# Engineering a nanobody against a Micrococcales permease

The target is a permease from Micrococcales.

Target sequence: MFDQAAVRITASTGLTLEFEQSFPYGPDDPYVSGMLVRAVGDHLQVEQRIILSLGSGGLSAFLYGLYDEFRGWAGERTWQSLEDELRVVARHDGHVHLRWEVTNRPYDDDSWTFSTTTHHGAGEDLRRIADAFHALLDTST

Starting nanobody, numbered sequentially along its chain: QVQLQESGGGLVQPGGSLRLSCAASGSVSSLALIGWYRQPPGKQREWVATILKDGELIYADSVKGRFAISRDNAKNTVYLQMNDLKPEDTAVYYCNALRRRRYSWGQGTQVTVSS

In silico complex, binder last:
């Protein structure tokens, strides 16, 4: 309940994605960290633990890379978490569109996937999101 | 879950080399990561090196340039080549693997660098 840092992103539909750091194997695990993602809308709640390699598992670096290419790129850029519970697909058509795909137990026959898209200005809006994930995951105590 | 067995430890002089092996009971290409850790005498276990499913290699600063991790998918084995060994490398070396959110650990192999 008290003071947990989180990254929050709201889609145009009003759905909110919230990301919190987690430590599935303790805060002293030297390589594996984690994240808890929550998607909350009027008639929807999704919660999934995400296993990350050290820090953000490359998520913040991926987002900074999109900011570095703010003028645009062809096709899609993709990042995925260590065990594929979270996948981010980015495309650029003057703005950056991030498709967030959340999957439980990705290798099981009965898994589910939830997907939502958020929209961002390619410049400072995207830089701010990258900074937020960096602060949340790459500077953890 | 995945069973892991280390081998290749032993006694070596400072400056020498050893290659550790970690044999897995299943396909190593399906594991999210395979890593090497070590526990020096009287100290906590510490991370050494990791190979990710996509082949990315990551090393602790203390072993960069001296140790090399590699994977042989056909033999379901991961190796740790250790060169320029120092007394502070003396430890029990463990491999581990992450699959479906669970770590599996081997029993360990002793490396002793005499000085």
């Amino acid at each position: 309940m008290f003071d947990q840092a989180a990254v929050r992103i709201t889609a145009s539909t009003g759905l909110t994605l919230e990301f919190e750091q987690s430590f599935p194997y303790g805060p002293d695990d030297p390589y594996v960290s984690g994240m808890l993602v929550r998607a909350v809308g009027d008639h929807l709640q999704v919660e999934q633990r995400i296993i990350l390699s050290l820090g953000s598992g490359g998520l913040s670096a991926f987002l900074y890379g999109l900011y570095d290419e703010f003028r645009g790129w062809a096709g899609e850029r993709t990042w995925q978490s260590l065990e594929d519970e979270l996948r981010v697909v980015a495309r650029h058509d003057g703005h950056v569109h991030l498709r967030w795909e959340v999957t439980n137990r990705p290798y099981d026959d009965d898994s589910w996937t939830f997907s939502t898209t958020t929209h961002h200005g390619a410049g400072e809006d995207l830089r701010r999101i990258a900074d937020a994930f960096h602060a949340l995951l790459d500077t953890s105590t | 879950q995945v069973q892991l067995q280390e081998s290749g430890g032993g006694l070596v002089q400072p400056g020498g080399s050893l290659r550790l092996s970690c044999a897995a009971s299943g396909s190593v290409s399906s594991l999210a990561l395979i890593g090497w850790y070590r526990q020096p005498p009287g100290k906590q276990r510490e991370w050494v090196a990791t190979i990710l499913k996509d082949g990315e290699l990551i090393y602790a600063d203390s072993v960069k340039g001296r140790f090399a991790i590699s994977r042989d998918n056909a033999k379901n084995t991961v190796y740790l080549q250790m060169n320029d060994l120092k007394p502070e490398d003396t430890a029990v070396y463990y491999c581990n693997a992450l699959r479906r959110r669970r770590y599996s650990w081997g029993q360990g192999t002793q490396v002793t660098v005499s000085s």

All structures and effects on binding described here are computed, not measured.

## Step 1: Leu52 to Arg, Lys53 to Tyr, Leu98 to Ile

In the binder's CDR2 loop, Leu52 and Lys53 only graze target Tyr31 and Tyr107, respectively, while Leu98 in CDR3 rests against target Tyr25. Replacing them with Arg, Tyr and Ile is expected to hurt binding, so the starting design remains the baseline. No reliable binding pose emerges, and the effects of the changes cannot be separated.

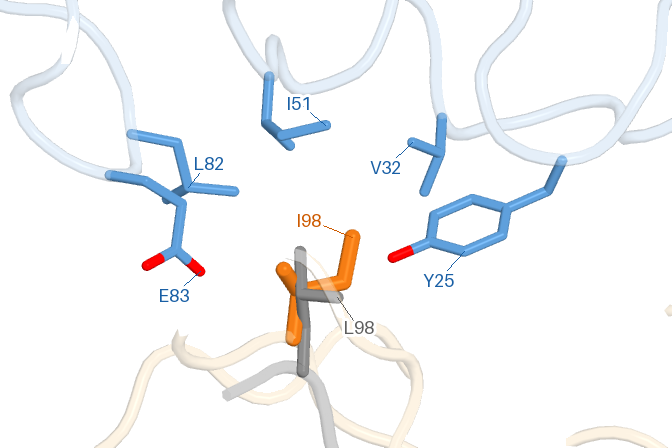
Leu98 to Ile, with the old side chain gray, the new one orange, and target Tyr25, Val32, Ile51, Leu82 and Glu83 blue. These views use one predicted model apiece and draw its polar contacts as dashes; the discussion ignores those that don't recur across predictions.

## Step 2: Leu98 to Ile

Now only Leu98, beside target Tyr25, becomes Ile. This is also expected to hurt, and the binder's placement is uncertain. Isoleucine branches closer to the backbone than leucine, a shape that may fit poorly among the starting design's residues.

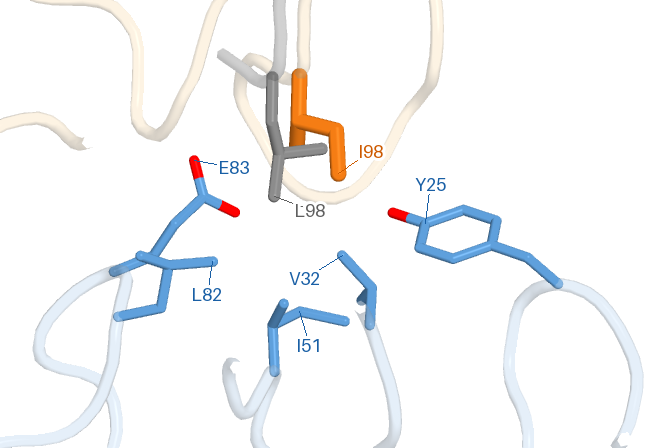
Leu98 to Ile near target Tyr25, Val32 and Ile51.

## Step 3: Leu98 to Tyr

The same leucine, lying against target Tyr25, gives way to an aromatic ring. The change is expected to hurt and is set aside. Tyrosine may be too bulky here, although there is no dependable pose to confirm it.

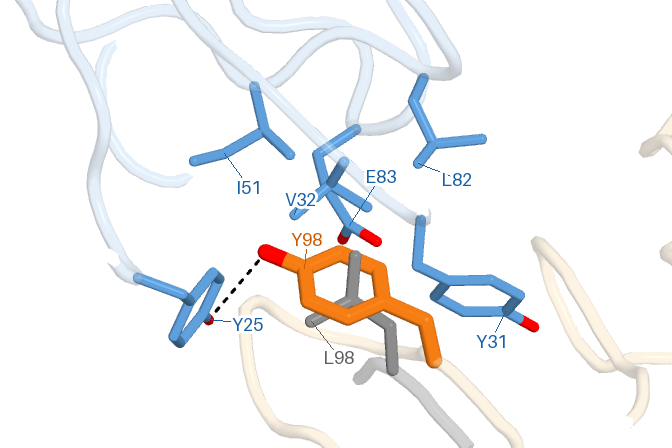
Leu98 to Tyr among target Tyr25, Tyr31, Val32 and Leu82.

## Step 4: Ile58 to Leu, Leu98 to Glu, Tyr103 to Leu

Ile58 in CDR2 contacts target Tyr31, while Leu98 and Tyr103 in CDR3 both meet target Tyr25. Their replacement is expected to make little difference, and the baseline stands.

The binder adopts a different pose. Leu58 meets target Pro30, Glu98 lies against target Tyr31 and hydrogen-bonds to it, and Leu103 reaches target Leu82. These contacts may roughly compensate for the ones given up.

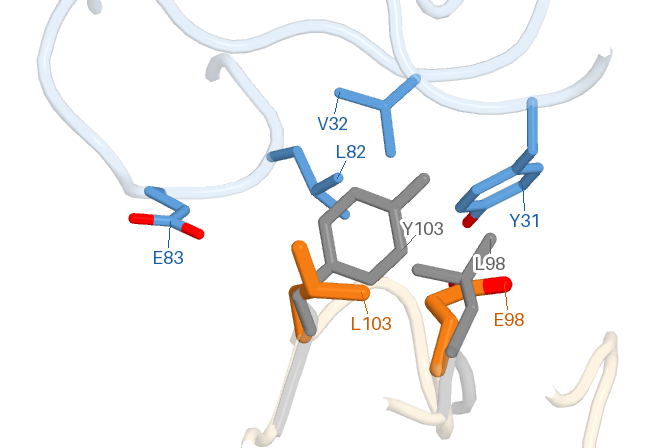
Tyr103 to Leu and Leu98 to Glu near target Tyr31 and Leu82, with the old binder overlaid on the new pose.

## Step 5: Ile34 to Val, Leu98 to Ile, Arg99 to His

Ile34 in CDR1 has no consistent target contact. In CDR3, Leu98 touches target Tyr25 and Arg99 brushes target Glu83. Together the changes are expected to help, and all three enter the baseline.

Ile98 now touches target Val32 as well as Tyr25, whereas Val34 and His99 make no new contacts. Binder Trp47 and Ile58 gain target Leu54, and binder Tyr37 gains target Tyr31. In exchange, Trp47 leaves target Pro30, and binder Thr50 and Ile58 leave Tyr31. Since Ile98 alone is unfavorable in step 2, one or both companion changes may adjust the loops to accommodate it.

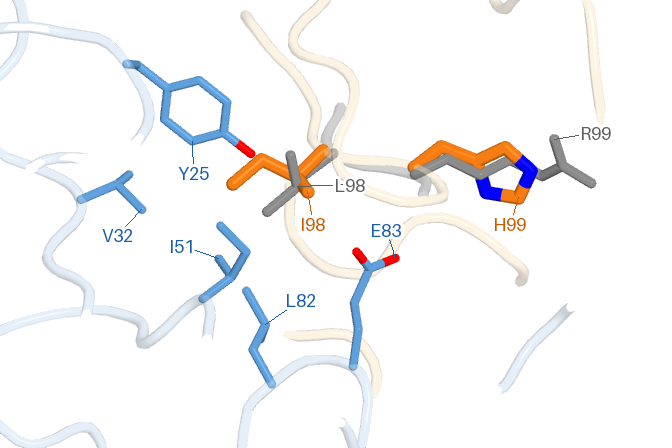
Leu98 to Ile and Arg99 to His beside target Tyr25, Val32 and Glu83.

## Step 6: Leu33 to Tyr

In the current baseline, Leu33 of CDR1 sits against target Leu82. Tyrosine here is expected to hurt and is not kept. It retains that contact, and binder Arg100 gains a salt bridge to target Asp108, but binder Tyr37 loses target Tyr31 and binder Trp47 loses target Leu54. The lost framework packing may outweigh the added charge pair.

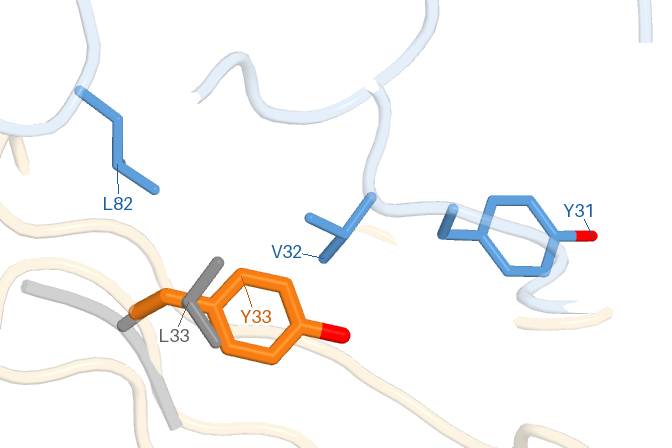
Leu33 to Tyr with target Tyr31, Val32 and Leu82.

## Step 7: Ile98 to Asp, Arg100 to Asp, Arg101 to Ser

These changes all fall in CDR3. Ile98 touches target Tyr25 and Val32, while Arg100 leans on target Tyr107 and makes a backbone hydrogen bond to target Glu83. Arg101 bonds through its backbone to target Tyr25 and Glu83, hydrogen-bonds to the backbone of target Arg49, lies against Arg49 and Ile51, and forms a salt bridge with target Glu85.

The combination is expected to hurt badly, and no credible pose remains. It probably suffers from both losing the side-chain contacts and bringing negative charge to an acidic surface.

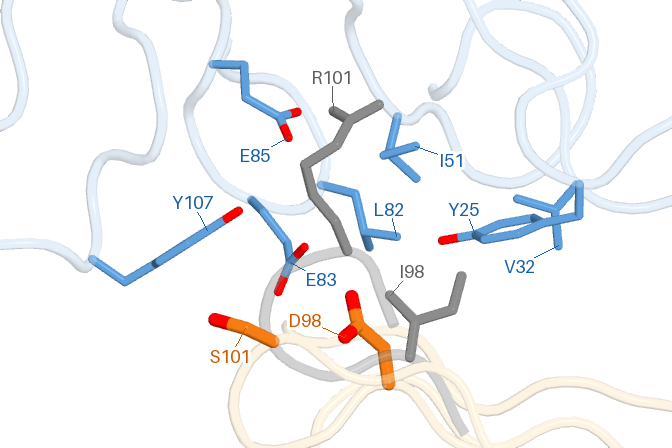
Arg101 to Ser and Ile98 to Asp, overlaid on the earlier pose, with target Tyr25, Val32, Ile51 and Glu85.

## Step 8: Leu33 to Trp

Leu33, next to target Leu82, is exchanged for the largest aromatic side chain. This change is expected to help and joins the baseline. Trp33 settles against target Val32 and Ser53. Its fused rings apparently reach a patch that neither leucine nor tyrosine covers well, which suggests that shape matters more than aromatic character alone.

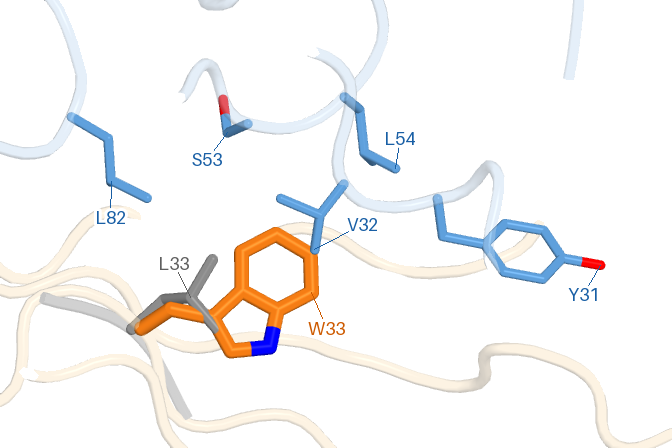
Leu33 to Trp near target Val32, Ser53, Leu54 and Leu82.

## Step 9: Ile98 to Leu

Ile98, in contact with target Tyr25 and Val32, returns to the original leucine. The reversal is expected to hurt greatly, so isoleucine stays. Leu98 holds Tyr25 but loses Val32, while binder Trp33 picks up target Tyr31. Packing against Val32 from position 98 seems important in this setting. Compared with step 2, the preference has reversed: the value of a side chain depends on the residues around it.

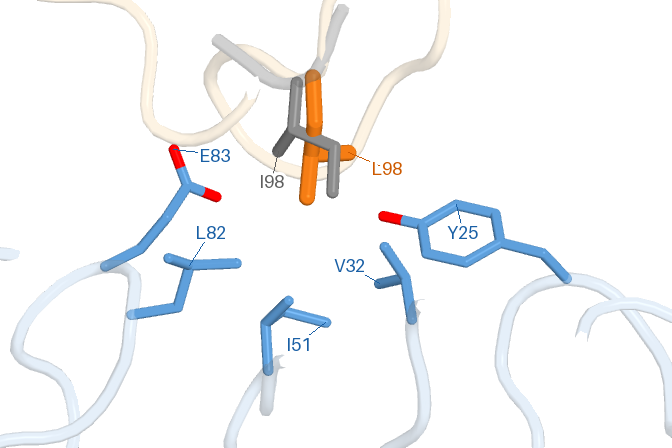
Ile98 to Leu beside target Tyr25, Val32 and Ile51.

## Step 10: Leu52 to Tyr, Arg100 to Ile, Arg102 to Trp

Leu52 in CDR2 skims target Ser53 and Leu82. In CDR3, Arg100 engages target Glu83 and Tyr107, and Arg102 lightly touches target Tyr25. Changing all three is expected to hurt severely, and the variant cannot be placed with confidence. Lost positive charge or added bulk could be responsible.

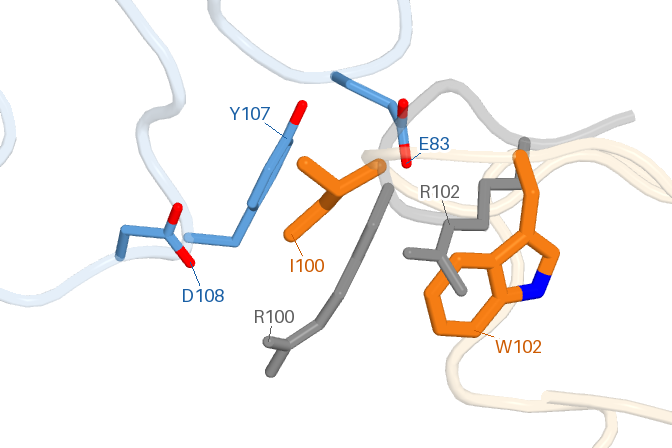
Arg100 to Ile and Arg102 to Trp, overlaid on the earlier pose, with target Glu83, Tyr107 and Asp108.

## Step 11: Tyr103 to Asp

Binder Tyr103 lies against target Tyr25, Asp29 and Val32, and hydrogen-bonds to Asp29. An aspartate in its place is expected to hurt a great deal. There is no trustworthy pose to inspect, but the change probably both removes the ring's packing and sets a carboxylate against that of Asp29.

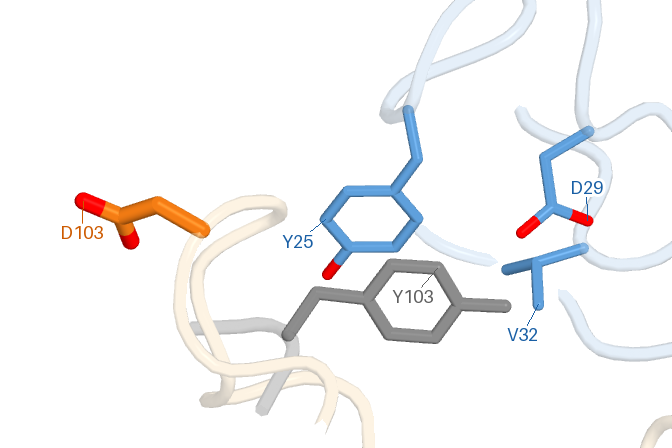
Tyr103 to Asp, overlaid on the earlier pose, with target Tyr25, Asp29 and Val32.

## Step 12: Ile98 to Phe, His99 to Gln, Arg101 to Glu

In CDR3, Ile98 meets target Tyr25 and Val32, His99 grazes target Glu83, and Arg101 holds its network of bonds, including the salt bridge to target Glu85. This set is expected to hurt sharply and leaves the pose unresolved. Glu101 may repel Glu85, and Phe98 may crowd its site, but neither is tested alone.

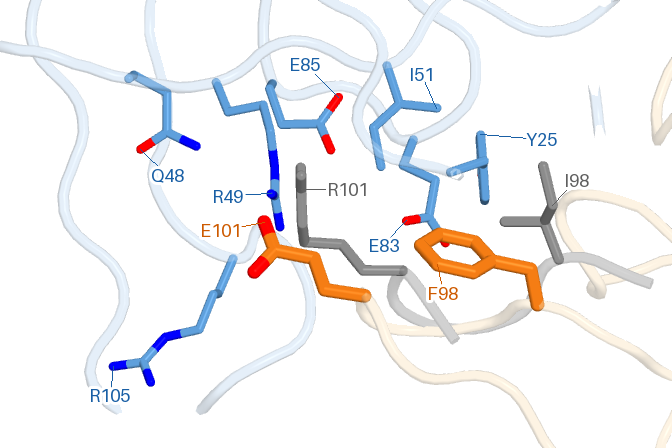
Arg101 to Glu and Ile98 to Phe with target Tyr25, Arg49, Ile51 and Glu85.

## Step 13: Ala32 to Gly, Arg100 to Ala, Tyr103 to Phe

Ala32 in CDR1 nestles against target Leu82 and Glu83. Binder Arg100 contacts target Glu83 and Tyr107, and binder Tyr103 hydrogen-bonds to target Asp29. Trimming all three is expected to hurt substantially, with no convincing complex predicted. The loss could come from the missing methyl group, arginine side chain or hydroxyl, alone or together.

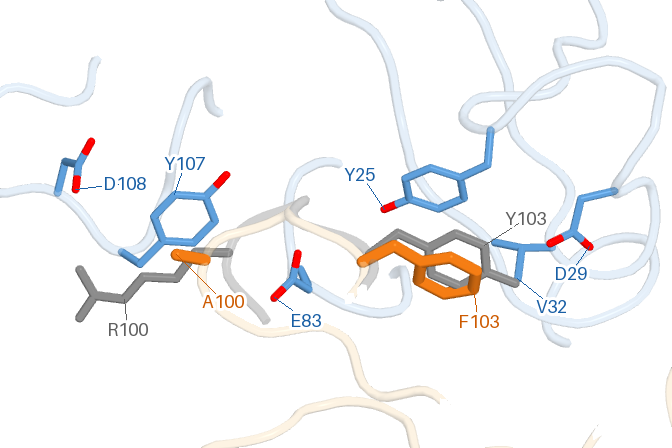
Tyr103 to Phe and Arg100 to Ala, overlaid on the earlier pose, with target Tyr25, Asp29, Glu83 and Tyr107.

## Step 14: Ala32 to Met, His99 to Asn, Tyr103 to Ile

Binder Ala32 touches target Leu82 and Glu83, His99 just reaches Glu83, and Tyr103 covers target Tyr25, Asp29 and Val32. These replacements are expected to hurt heavily, so the baseline is still the design from step 8. With the pose in doubt, explanations are tentative: methionine may overfill the alanine site, and isoleucine offers Asp29 no polar partner.

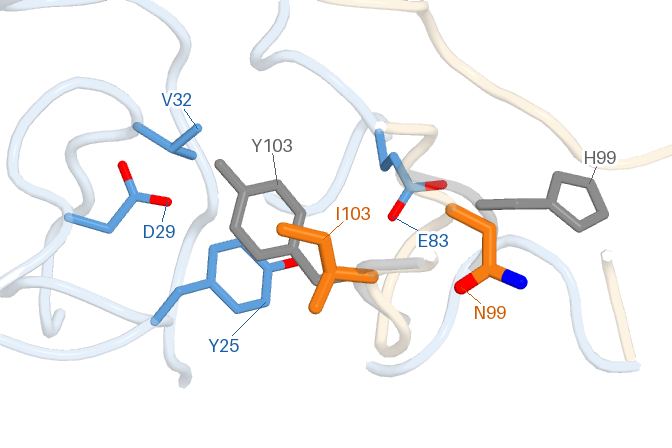
Tyr103 to Ile and His99 to Asn, overlaid on the earlier pose, with target Tyr25, Asp29, Val32 and Glu83.

## Step 15: Lys53 to Arg

Lys53 in CDR2 makes no lasting contact with the target. Arginine is expected to help here and is carried forward. It hydrogen-bonds to the backbone of target Leu82. Because the charge is unchanged, the gain probably comes from the reach and hydrogen-bonding geometry of the guanidinium group.

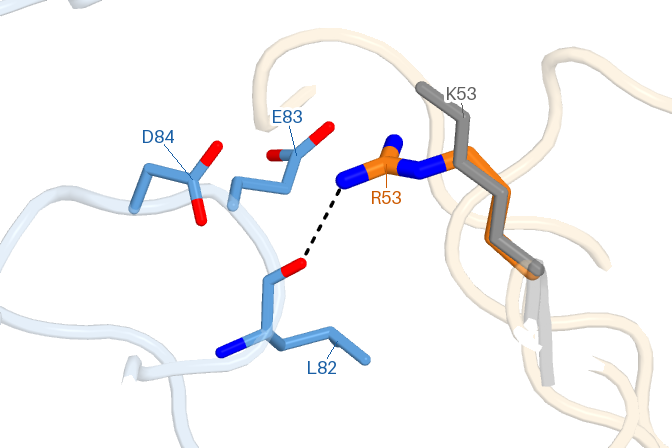
Lys53 to Arg beside target Leu82, Glu83 and Asp84.

## Step 16: Tyr103 to Lys

Binder Tyr103 now rests on target Tyr25 and Asp29, still hydrogen-bonded to the latter. The change to lysine is expected to help and becomes part of the baseline.

Lys103 keeps the packing and forms a salt bridge with Asp29. Elsewhere, binder Arg45 gains a salt bridge and Trp105 a hydrogen bond to target Asp28, while binder Asn96 hydrogen-bonds to Asp29. Lysine's hydrocarbon stem seems to stand in for the ring while its charge complements the acidic loop, consistent with the opposite result for aspartate in step 11.

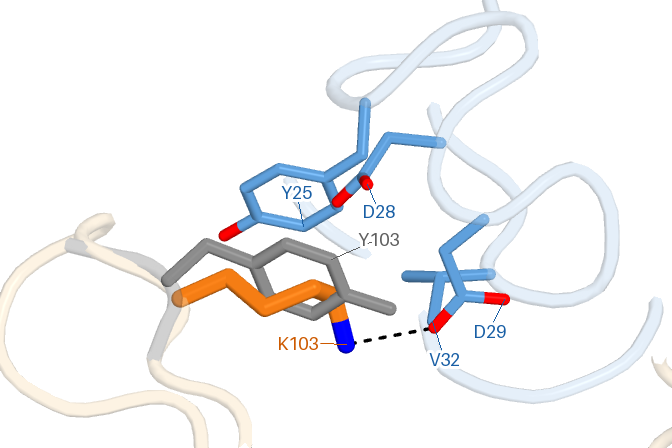
Tyr103 to Lys with target Tyr25, Asp28, Asp29 and Val32.

## The resulting design

The best design is that of step 16, predicted to be far better than the start. It carries Leu33 to Trp, Ile34 to Val, Lys53 to Arg, Leu98 to Ile, Arg99 to His and Tyr103 to Lys.

Final sequence: QVQLQESGGGLVQPGGSLRLSCAASGSVSSLAWVGWYRQPPGKQREWVATILRDGELIYADSVKGRFAISRDNAKNTVYLQMNDLKPEDTAVYYCNAIHRRRKSWGQGTQVTVSS

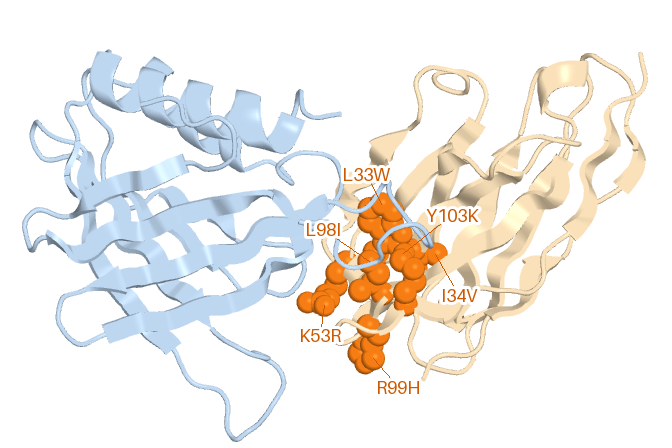
The final complex, with the target pale blue, the binder pale orange, and side chains that differ from the start as orange spheres.

## What this target wants from a binder

The predictions favor positive side chains facing the target's acidic loops. In the final model, binder Lys103 pairs with target Asp29, Arg45 with target Asp28, Arg53 with target Glu83, and Arg101 with target Glu85. Backbone hydrogen bonds from binder Arg100 and Arg101 further secure CDR3.

They also favor closely fitted nonpolar packing: binder Trp33 on target Val32, Ser53 and Leu54, and binder Ile98 on target Tyr25 and Val32. That isoleucine is favored only in designs that also carry Val34 and His99. Binder Trp47 and Ile58 help cover target Leu54, and the small binder Ala32 fits against target Leu82 and Glu83.

The predictions argue against aspartate at binder position 103, tyrosine at 33 or 98, and leucine at 98 once its surroundings have changed. Keeping binder Ala32, Arg100 and Arg101 also looks prudent: every variant replacing one of them is expected to bind far worse, although none of those replacements is tested alone.